Designing a minibinder against a BTB domain-containing protein from Nemorhina

Target sequence: MHQQFILSRSCELTQASFDALNEMRKQNVLCDVTLLVNNMEIPGHKAVLASYSPYFCAMFTESQQDRIILQGVDPHALKLLIEYLYTSTLEINKENVVDLLTAANLLQLTDVRDACCDYLRTQ

Starting binder: MLEEVLNGYRVIIAFVHAINRAKEDPSYEERGERLADRILREAAGFASDEDVEDFRRLIRLAPNDDEAIEEMKEIYKRNLLEVFNN

Predicted starting complex, target first:
């Protein structure tokens, strides 16, 4: 048996780090990308977006663009999904579920897509 | 059927990107035409004949009319909802 000390942070402490990154995102601190949707600008961190979204991962590894025009996505749904990538929290309801589903499908966020489908099946 | 509708929505998004890029780089016109053809082929697999004809009309208007793009998206969203409610 190897004798060593391993420190592991709890899930809550890890989320606190992402919450701090989310506050930096909202204040445009250290952001390296801006998403443009219907004249709305949403700043973000490429590493956070790419770590959760294969869509963004492919985009950012293929291109050095720092201003991304996203058409076909509901701006409110996109804002909620970007926030979800930082907070792990998303409210799905009757008013937003279709827009969330189509946006999550574009961004390849399978957990959100499945949750939206589950919502629609039970309602 | 759900995957077909969701994939079709992605094709509309790619089509919108291609027609907008064609305004700056004409080489994207052919890509836009191929994506338009794909929209119609995939819609025929899940949408009514009326919706397919609406897509055909709206595709022709889309390069110069943002409302046509929004109407195409609304048609897809209606078809997506029907997968679950009808």
């Amino acid at each position: 048996m190897h004798q060593q000390f391993i420190l592991s942070r709890s899930c809550e402490l890890t989320q606190a780090s992402f919450d701090a990154l989310n506050e930096m995102r909202k204040q445009n601190v250290l952001c390296d990308v801006t998403l443009l949707v219907n004249n709305m600008e949403i700043p973000g961190h490429k590493a956070v977006l790419a770590s959760y979204s294969p869509y963004f991962c492919a985009m950012f590894t293929e291109s050095q663009q720092d201003r991304i025009i996203l058409q076909g996505v509901d701006p409110h749904a996109l804002k909620l999904l970007i926030e979800y990538l930082y907070t792990s929290t998303l409210e799905i309801n009757k008013e937003n579920v279709v827009d969330l589903l189509t946006a999550a499908n574009l961004l390849q966020l399978t957990d959100v897509r499945d949750a939206c489908c589950d919502y629609l099946r039970t309602q | 059927m759900l995957e077909e509708v969701l994939n079709g929505y992605r094709v509309i998004i790619a089509f919108v990107h291609a027609i907008n890029r064609a305004k700056e780089d004409p080489s994207y016109e052919e890509r836009g035409e191929r994506l338009a053809d794909r929209i119609l082929r995939e819609a025929a697999g899940f949408a009514s004949d009326e919706d397919v004809e609406d897509f055909r009309r709206l595709i022709r208007l889309a390069p110069n009319d943002d409302e046509a793009i929004e109407e195409m998206k609304e048609i897809y969203k209606r078809n997506l909802l029907e997968v679950f409610n009808n």

All structures and binding outcomes here are in silico predictions, not measurements.

1. Bearing L6A/Y9L/V16L, the binder is predicted to bind much less strongly, and the starting design remains the parent. All three positions lie on helix 1. In the parent, L6 rests against target N105 and R113, Y9 lies on target T102 and hydrogen-bonds to the backbone of G72, and V16 meets target Q71. The variant has no reliable placement. Lost bulk at 6 and the lost hydroxyl at 9 are plausible causes, but the swaps cannot be separated.

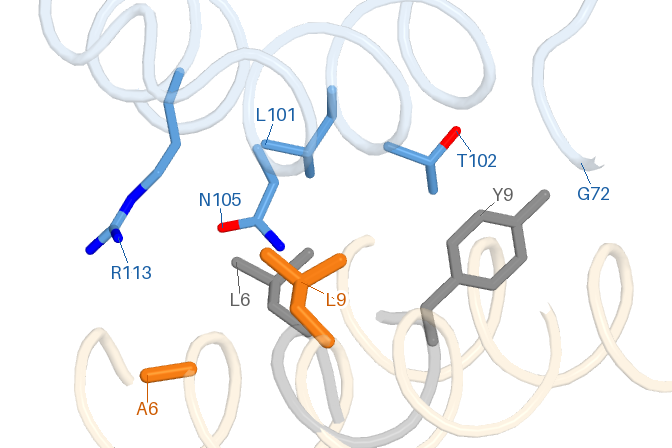
Y9L and L6A, laid onto the parent's pose near target G72, T102, N105 and R113, with old side chains gray, new ones orange and target residues blue. Dashes in these pictures mark polar contacts in a single prediction; the text follows the consensus of the predictions, so the two can differ.

2. With K73V, predicted association with the target improves greatly, and this variant becomes the parent. Both side chains, on helix 4, sit against target G72. Glycine leaves the backbone exposed, and a compact nonpolar valine probably covers it better than a long, charged lysine. Elsewhere, binder D66 gains a hydrogen bond to target Q71, Y76 reaches target T102, and F84 reaches target L101.

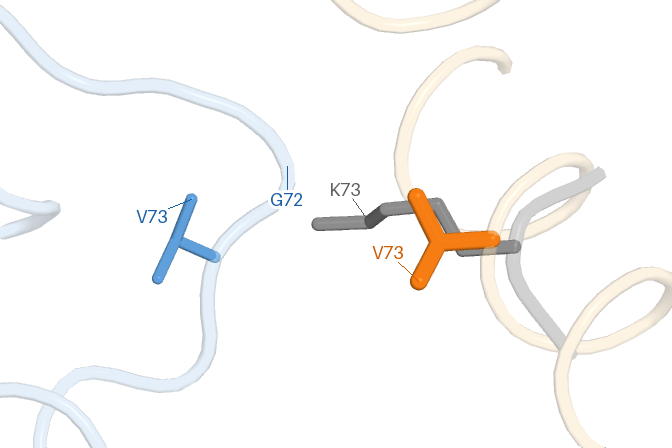
K73V on the binder, beside target G72 and V73.

3. Computed binding strength for E50D/V73N/Y76H is far lower than for the parent, which is kept. E50, on helix 3, makes no lasting contact, while V73 and Y76 lie against target G72 and T102. No dependable pose emerges. A polar amide at 73 may suit that snug site poorly, though the other swaps could contribute.

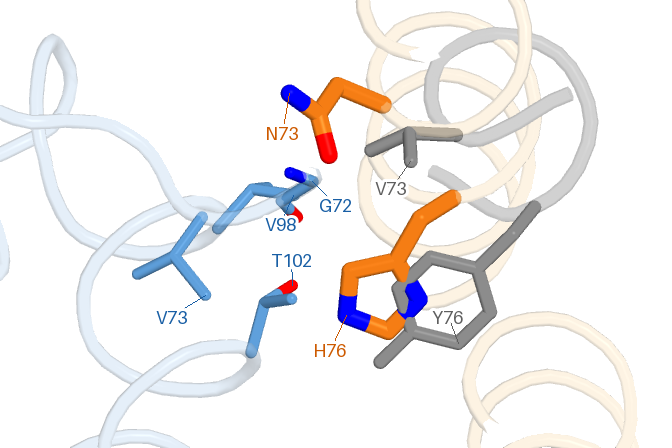
V73N and Y76H, laid onto the parent's pose near target G72, V98 and T102.

4. Bearing L6F/G32A/Y76H, the binder is expected to bind more strongly, and all three swaps pass into the new parent. F6 keeps leucine's contacts with target L101, N105 and R113, including the backbone hydrogen bond to N105. H76 gives up the contact with target T102, while binder Y9 gains one with target L106. A32 stays off the interface, though alanine may steady helix 2 better than glycine. No single swap can take the credit.

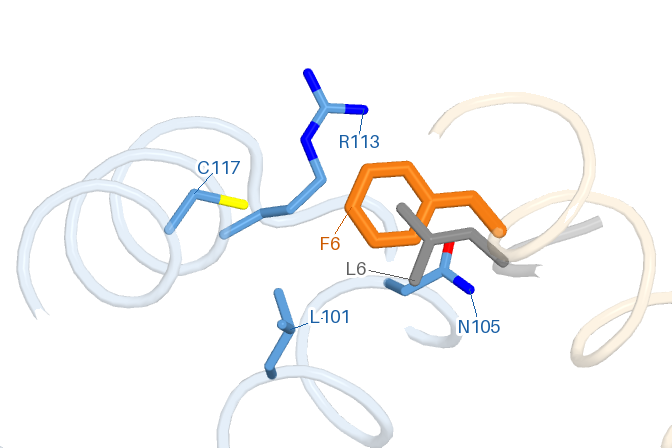
L6F among target L101, N105, R113 and C117.

5. With R10W, modelled association deteriorates sharply, so the parent stays. R10, on helix 1, hydrogen-bonds to target N105, and the tryptophan variant cannot be placed with confidence. A rigid indole probably cannot reproduce the reach and bonding geometry of arginine.

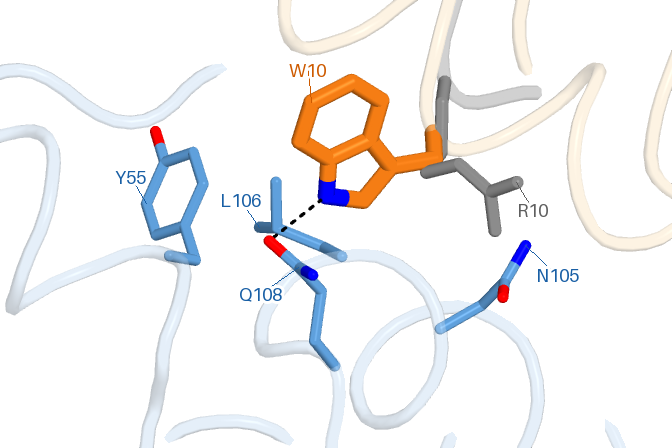
R10W near target Y55, N105, L106 and Q108.

6. Predicted binding strength for V52L is about level with the parent, and the swap is not kept. Neither side chain at this helix 3 position engages the target, so the extra carbon has nothing to add at the interface.

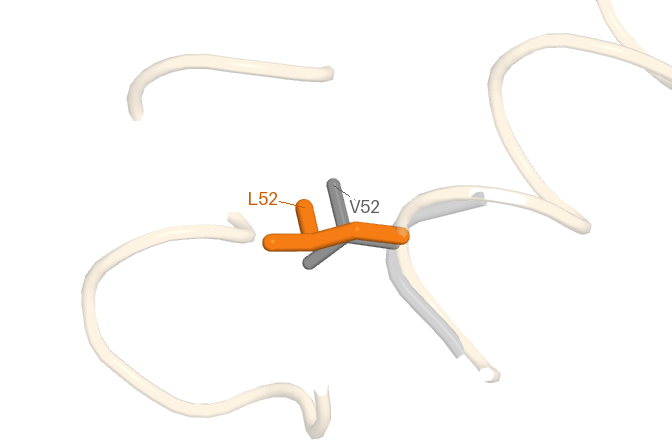
V52L, with no target residue close enough to draw.

7. Bearing R60K, the binder is predicted to bind with much the same strength, and R60 stays. This helix 3 swap preserves the positive charge at a position that has no regular target partner before or after.

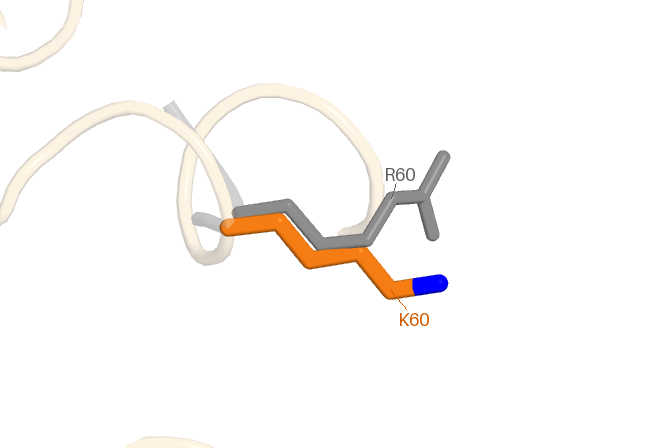
R60K, with no target residue within drawing range.

8. With V73K, computed association deteriorates greatly, and valine is retained. Lysine only grazes target G72, and binder N20 and D66 both lose their hydrogen bonds to target Q71. New contacts, including a salt bridge from binder E3 to target R113, do not compensate. This reversal of trial 2 supports the inference that a compact side chain at 73 lets the binder seat against the target's Q71–G72 loop.

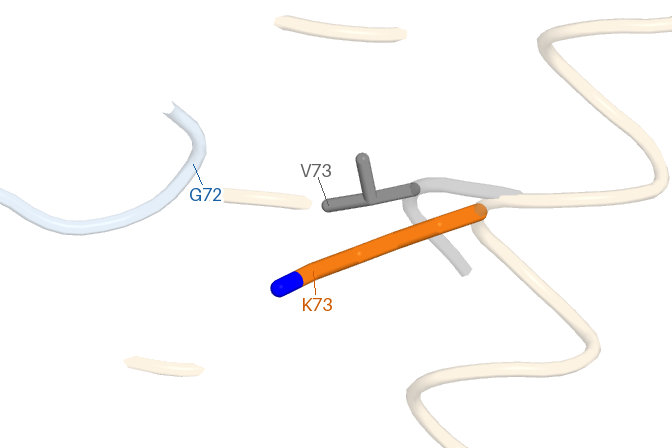
V73K next to target G72.

9. Predicted binding strength for F6I/V16A/L81H is far below that of the parent, which stands. The swaps alter three nonpolar contacts: F6 with target L101, N105 and R113, V16 with target Q71, and helix 4's L81 with target V98. The variant's pose is too uncertain to read. Branching near the backbone at 6, shrinking at 16 and adding polarity at 81 could each spoil the fit.

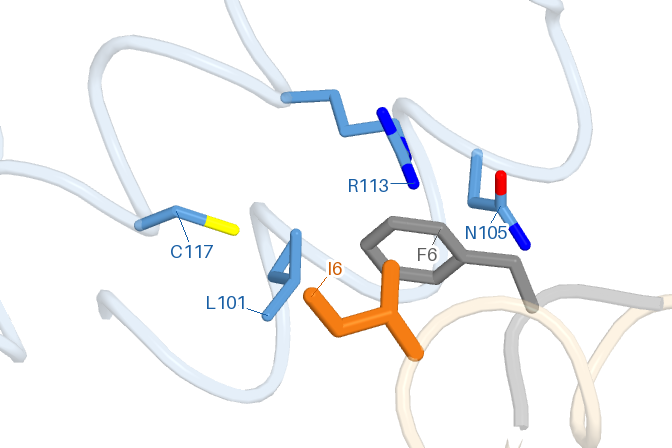
F6I near target L101, N105, R113 and C117.

10. Bearing E3P/Y9M/K77T, the binder is expected to bind far less strongly, and the swaps are dropped. E3 only brushes target R113, but Y9 bonds to the target G72 backbone, and K77 lies over target V98 and T102 while forming a salt bridge with D99. No credible pose results. Methionine lacks the hydroxyl, threonine lacks the charge, and proline may disturb the start of helix 1, so the blame is unresolved.

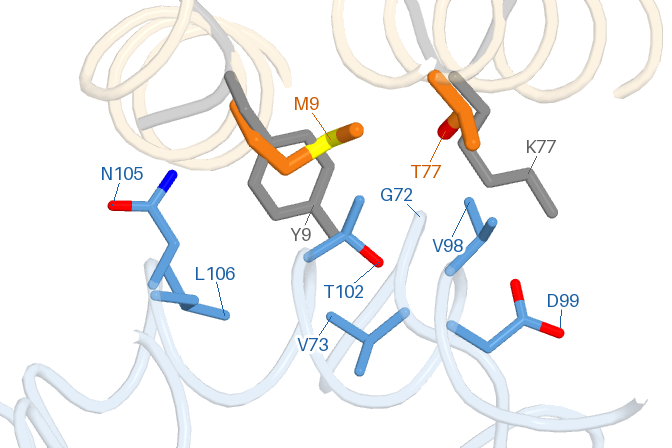
Y9M and K77T, laid onto the parent's pose near target G72, V98, D99 and T102.

11. With G8L, predicted association improves, and this variant becomes the parent. Neither residue holds a contact with the target, so contacts do not explain the gain. Leucine favors helices far more than glycine does and may stabilize helix 1, which presents F6, Y9 and R10.

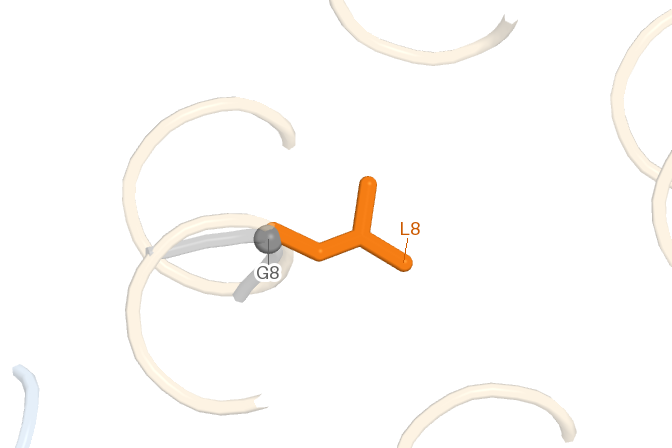
G8L, with no target residue near enough to show.

12. Modelled binding strength for I69F is far lower than for the parent, so I69 stays. Isoleucine, on helix 4, nestles against target Q71, whereas phenylalanine makes no lasting contact. Binder I13 also loses target G72, and V16 and D66 lose target Q71. The ring seems to fit poorly, unsettling its neighbors' hold on the loop.

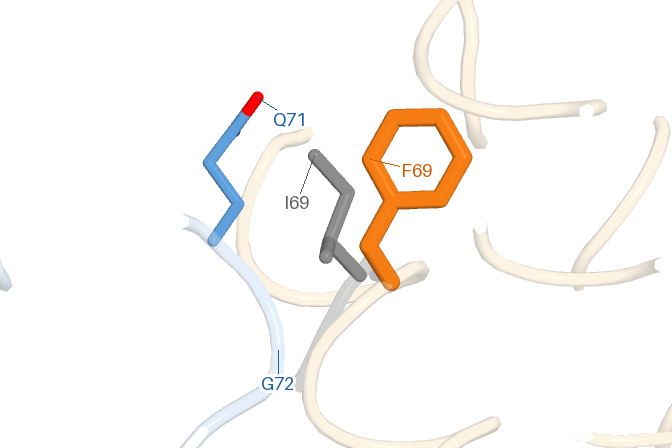
I69F beside target Q71 and G72.

13. Bearing I69L, the binder is predicted to bind less strongly, and isoleucine is again kept. Leucine touches both target Q71 and G72, yet the same contacts from binder I13, V16 and D66 disappear. Since leucine and isoleucine are isomers, shape probably matters here as well as size. A residue can gain a contact while the design loses ground.

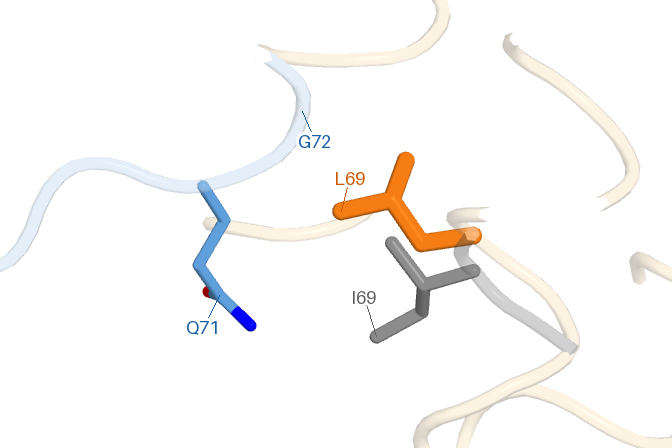
I69L beside target Q71 and G72.

14. With Y9K, computed association deteriorates severely, and the parent is unchanged. Tyrosine lays its ring on target T102 and hydrogen-bonds to the G72 backbone, while the lysine variant finds no convincing placement. Lysine can donate hydrogen bonds but offers no flat ring. Together with the leucine and methionine variants, which carried other swaps, this suggests that the site favors ring and hydroxyl together.

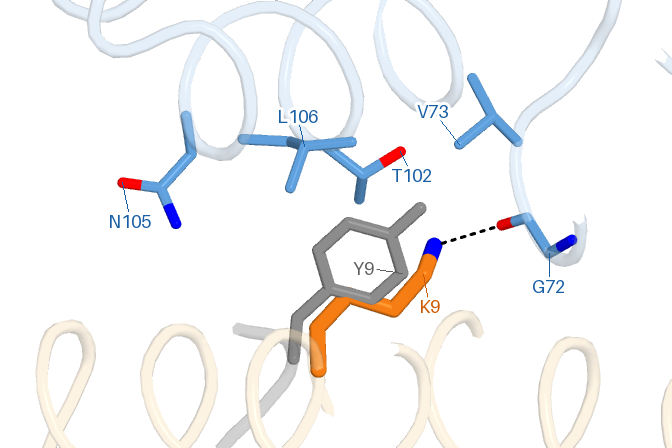
Y9K near target G72, T102, N105 and L106.

15. Predicted binding strength for N64D is roughly level with the parent, which is retained. The swap adds a negative charge in a binder loop where neither residue engages the target.

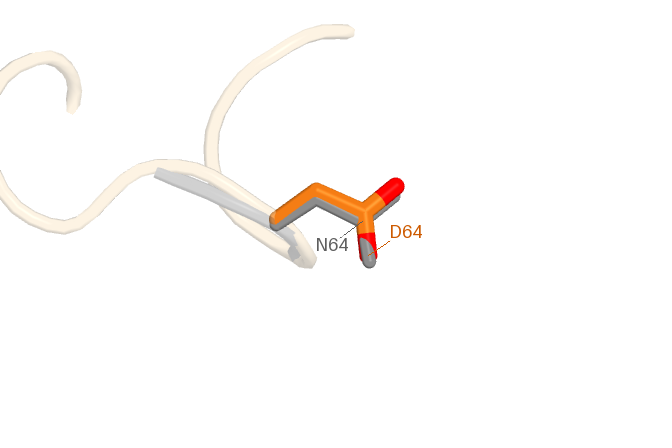
N64D, with no target residue close enough to appear.

16. Bearing F6L/G45R/I59L, the binder is expected to bind about as strongly as before, and the swaps are not adopted. L6 keeps all of F6's target partners, and binder E3 gains a salt bridge with target R113. Positions 45 and 59, on helices 2 and 3, remain off the interface. Unless the swaps offset one another, leucine and phenylalanine both serve at 6, which cautions against crediting trial 4 to the ring.

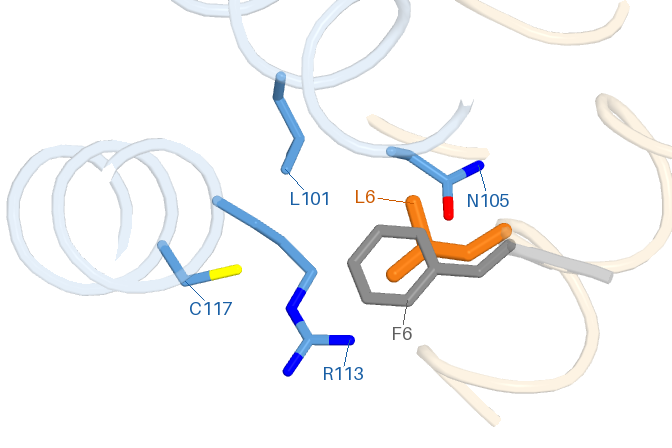
F6L among target L101, N105, R113 and C117.

17. With N7D/H17N/R60K, modelled association holds roughly steady, and the parent stays. None of the original residues has a stable target contact, and of the new ones only N17, on helix 1, skims target Y55. The salt bridge from binder E3 to target R113 reappears, again without a clear benefit.

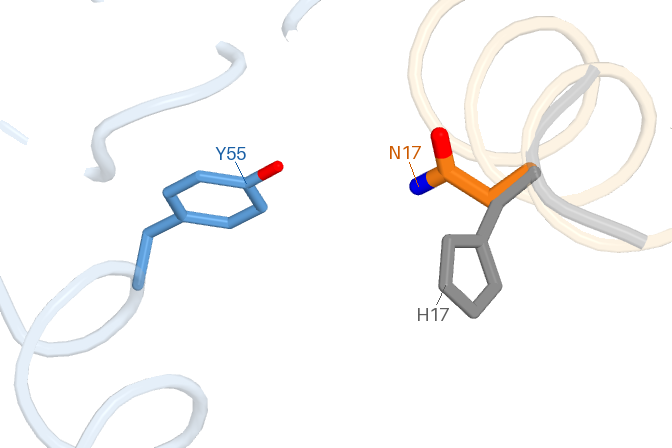
H17N near target Y55.

18. Computed binding strength for I13T/V16K/D66L is far lower than for the parent, so the swaps are discarded. In the parent, I13 covers target G72 and L106, V16 rests on target Q71, and D66 hydrogen-bonds to that same glutamine. The variant yields no trustworthy pose. Two nonpolar side chains turn polar and a hydrogen-bond acceptor vanishes, any of which might loosen the grip on the loop.

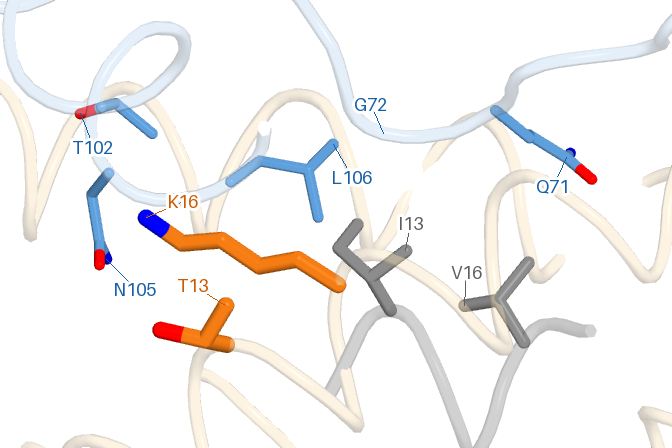
I13T and V16K, laid onto the parent's pose near target Q71, G72 and L106.

19. Bearing E3D, the binder is predicted to bind with essentially unchanged strength, and E3 stays. Glutamate, near the start of helix 1, makes only a glancing contact with target R113, and the shorter aspartate loses it. This pairing appears to contribute little.

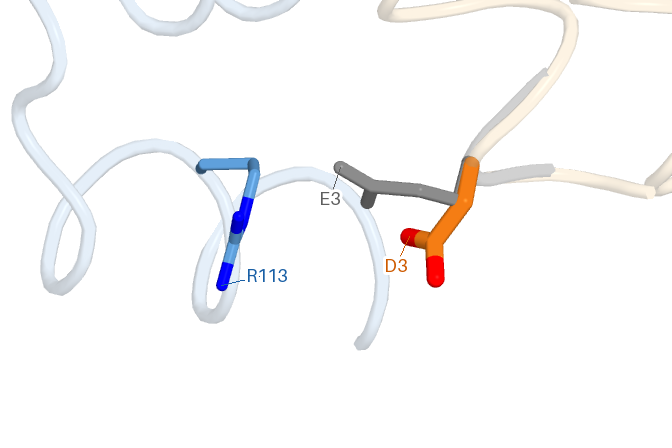
E3D near target R113.

The best design is the parent from trial 11. It carries L6F/G8L/G32A/K73V/Y76H and is predicted, with a confidently modelled interface, to bind far more strongly than the starting binder.

Final binder: MLEEVFNLYRVIIAFVHAINRAKEDPSYEERAERLADRILREAAGFASDEDVEDFRRLIRLAPNDDEAIEEMVEIHKRNLLEVFNN

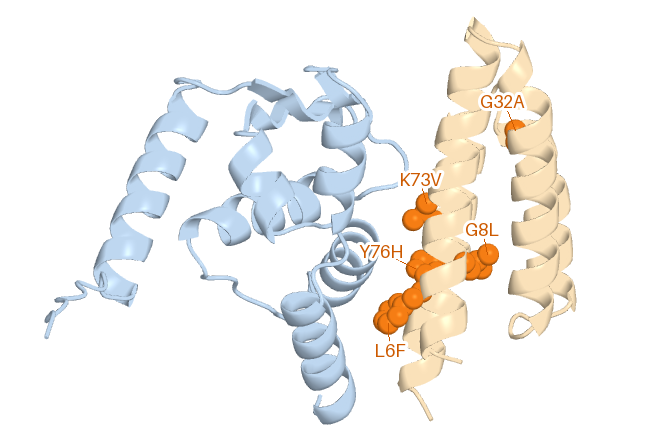
The whole final complex, with the target pale blue, the binder pale orange and side chains that differ from the start as orange spheres.

The predictions favor a binder whose helices 1 and 4 fit closely around the target's Q71–G72 loop. There they favor compact, branched nonpolar side chains, valine at 73 and isoleucine at 69, with I13 and V16 alongside and N20 and D66 hydrogen-bonding to target Q71. Tyrosine at 9 links that loop to target T102, arginine at 10 bonds to target N105, and phenylalanine or leucine at 6 covers target L101, N105 and R113.

Further along helix 4, K77 pairs with target D99, L80 and L81 meet target L101 and V98, and F84 lies on target C117, L120 and R121. These roles rest mainly on the modelled structure, since none of these residues is swapped alone.

The predictions disfavor lysine at 73 or 9, tryptophan at 10, and phenylalanine or leucine at 69. Conservative swaps away from the interface change little, as does the charge pair between binder E3 and target R113. Leucine in place of glycine at 8 is favored, possibly because it firms up the helix that carries so much of the interface.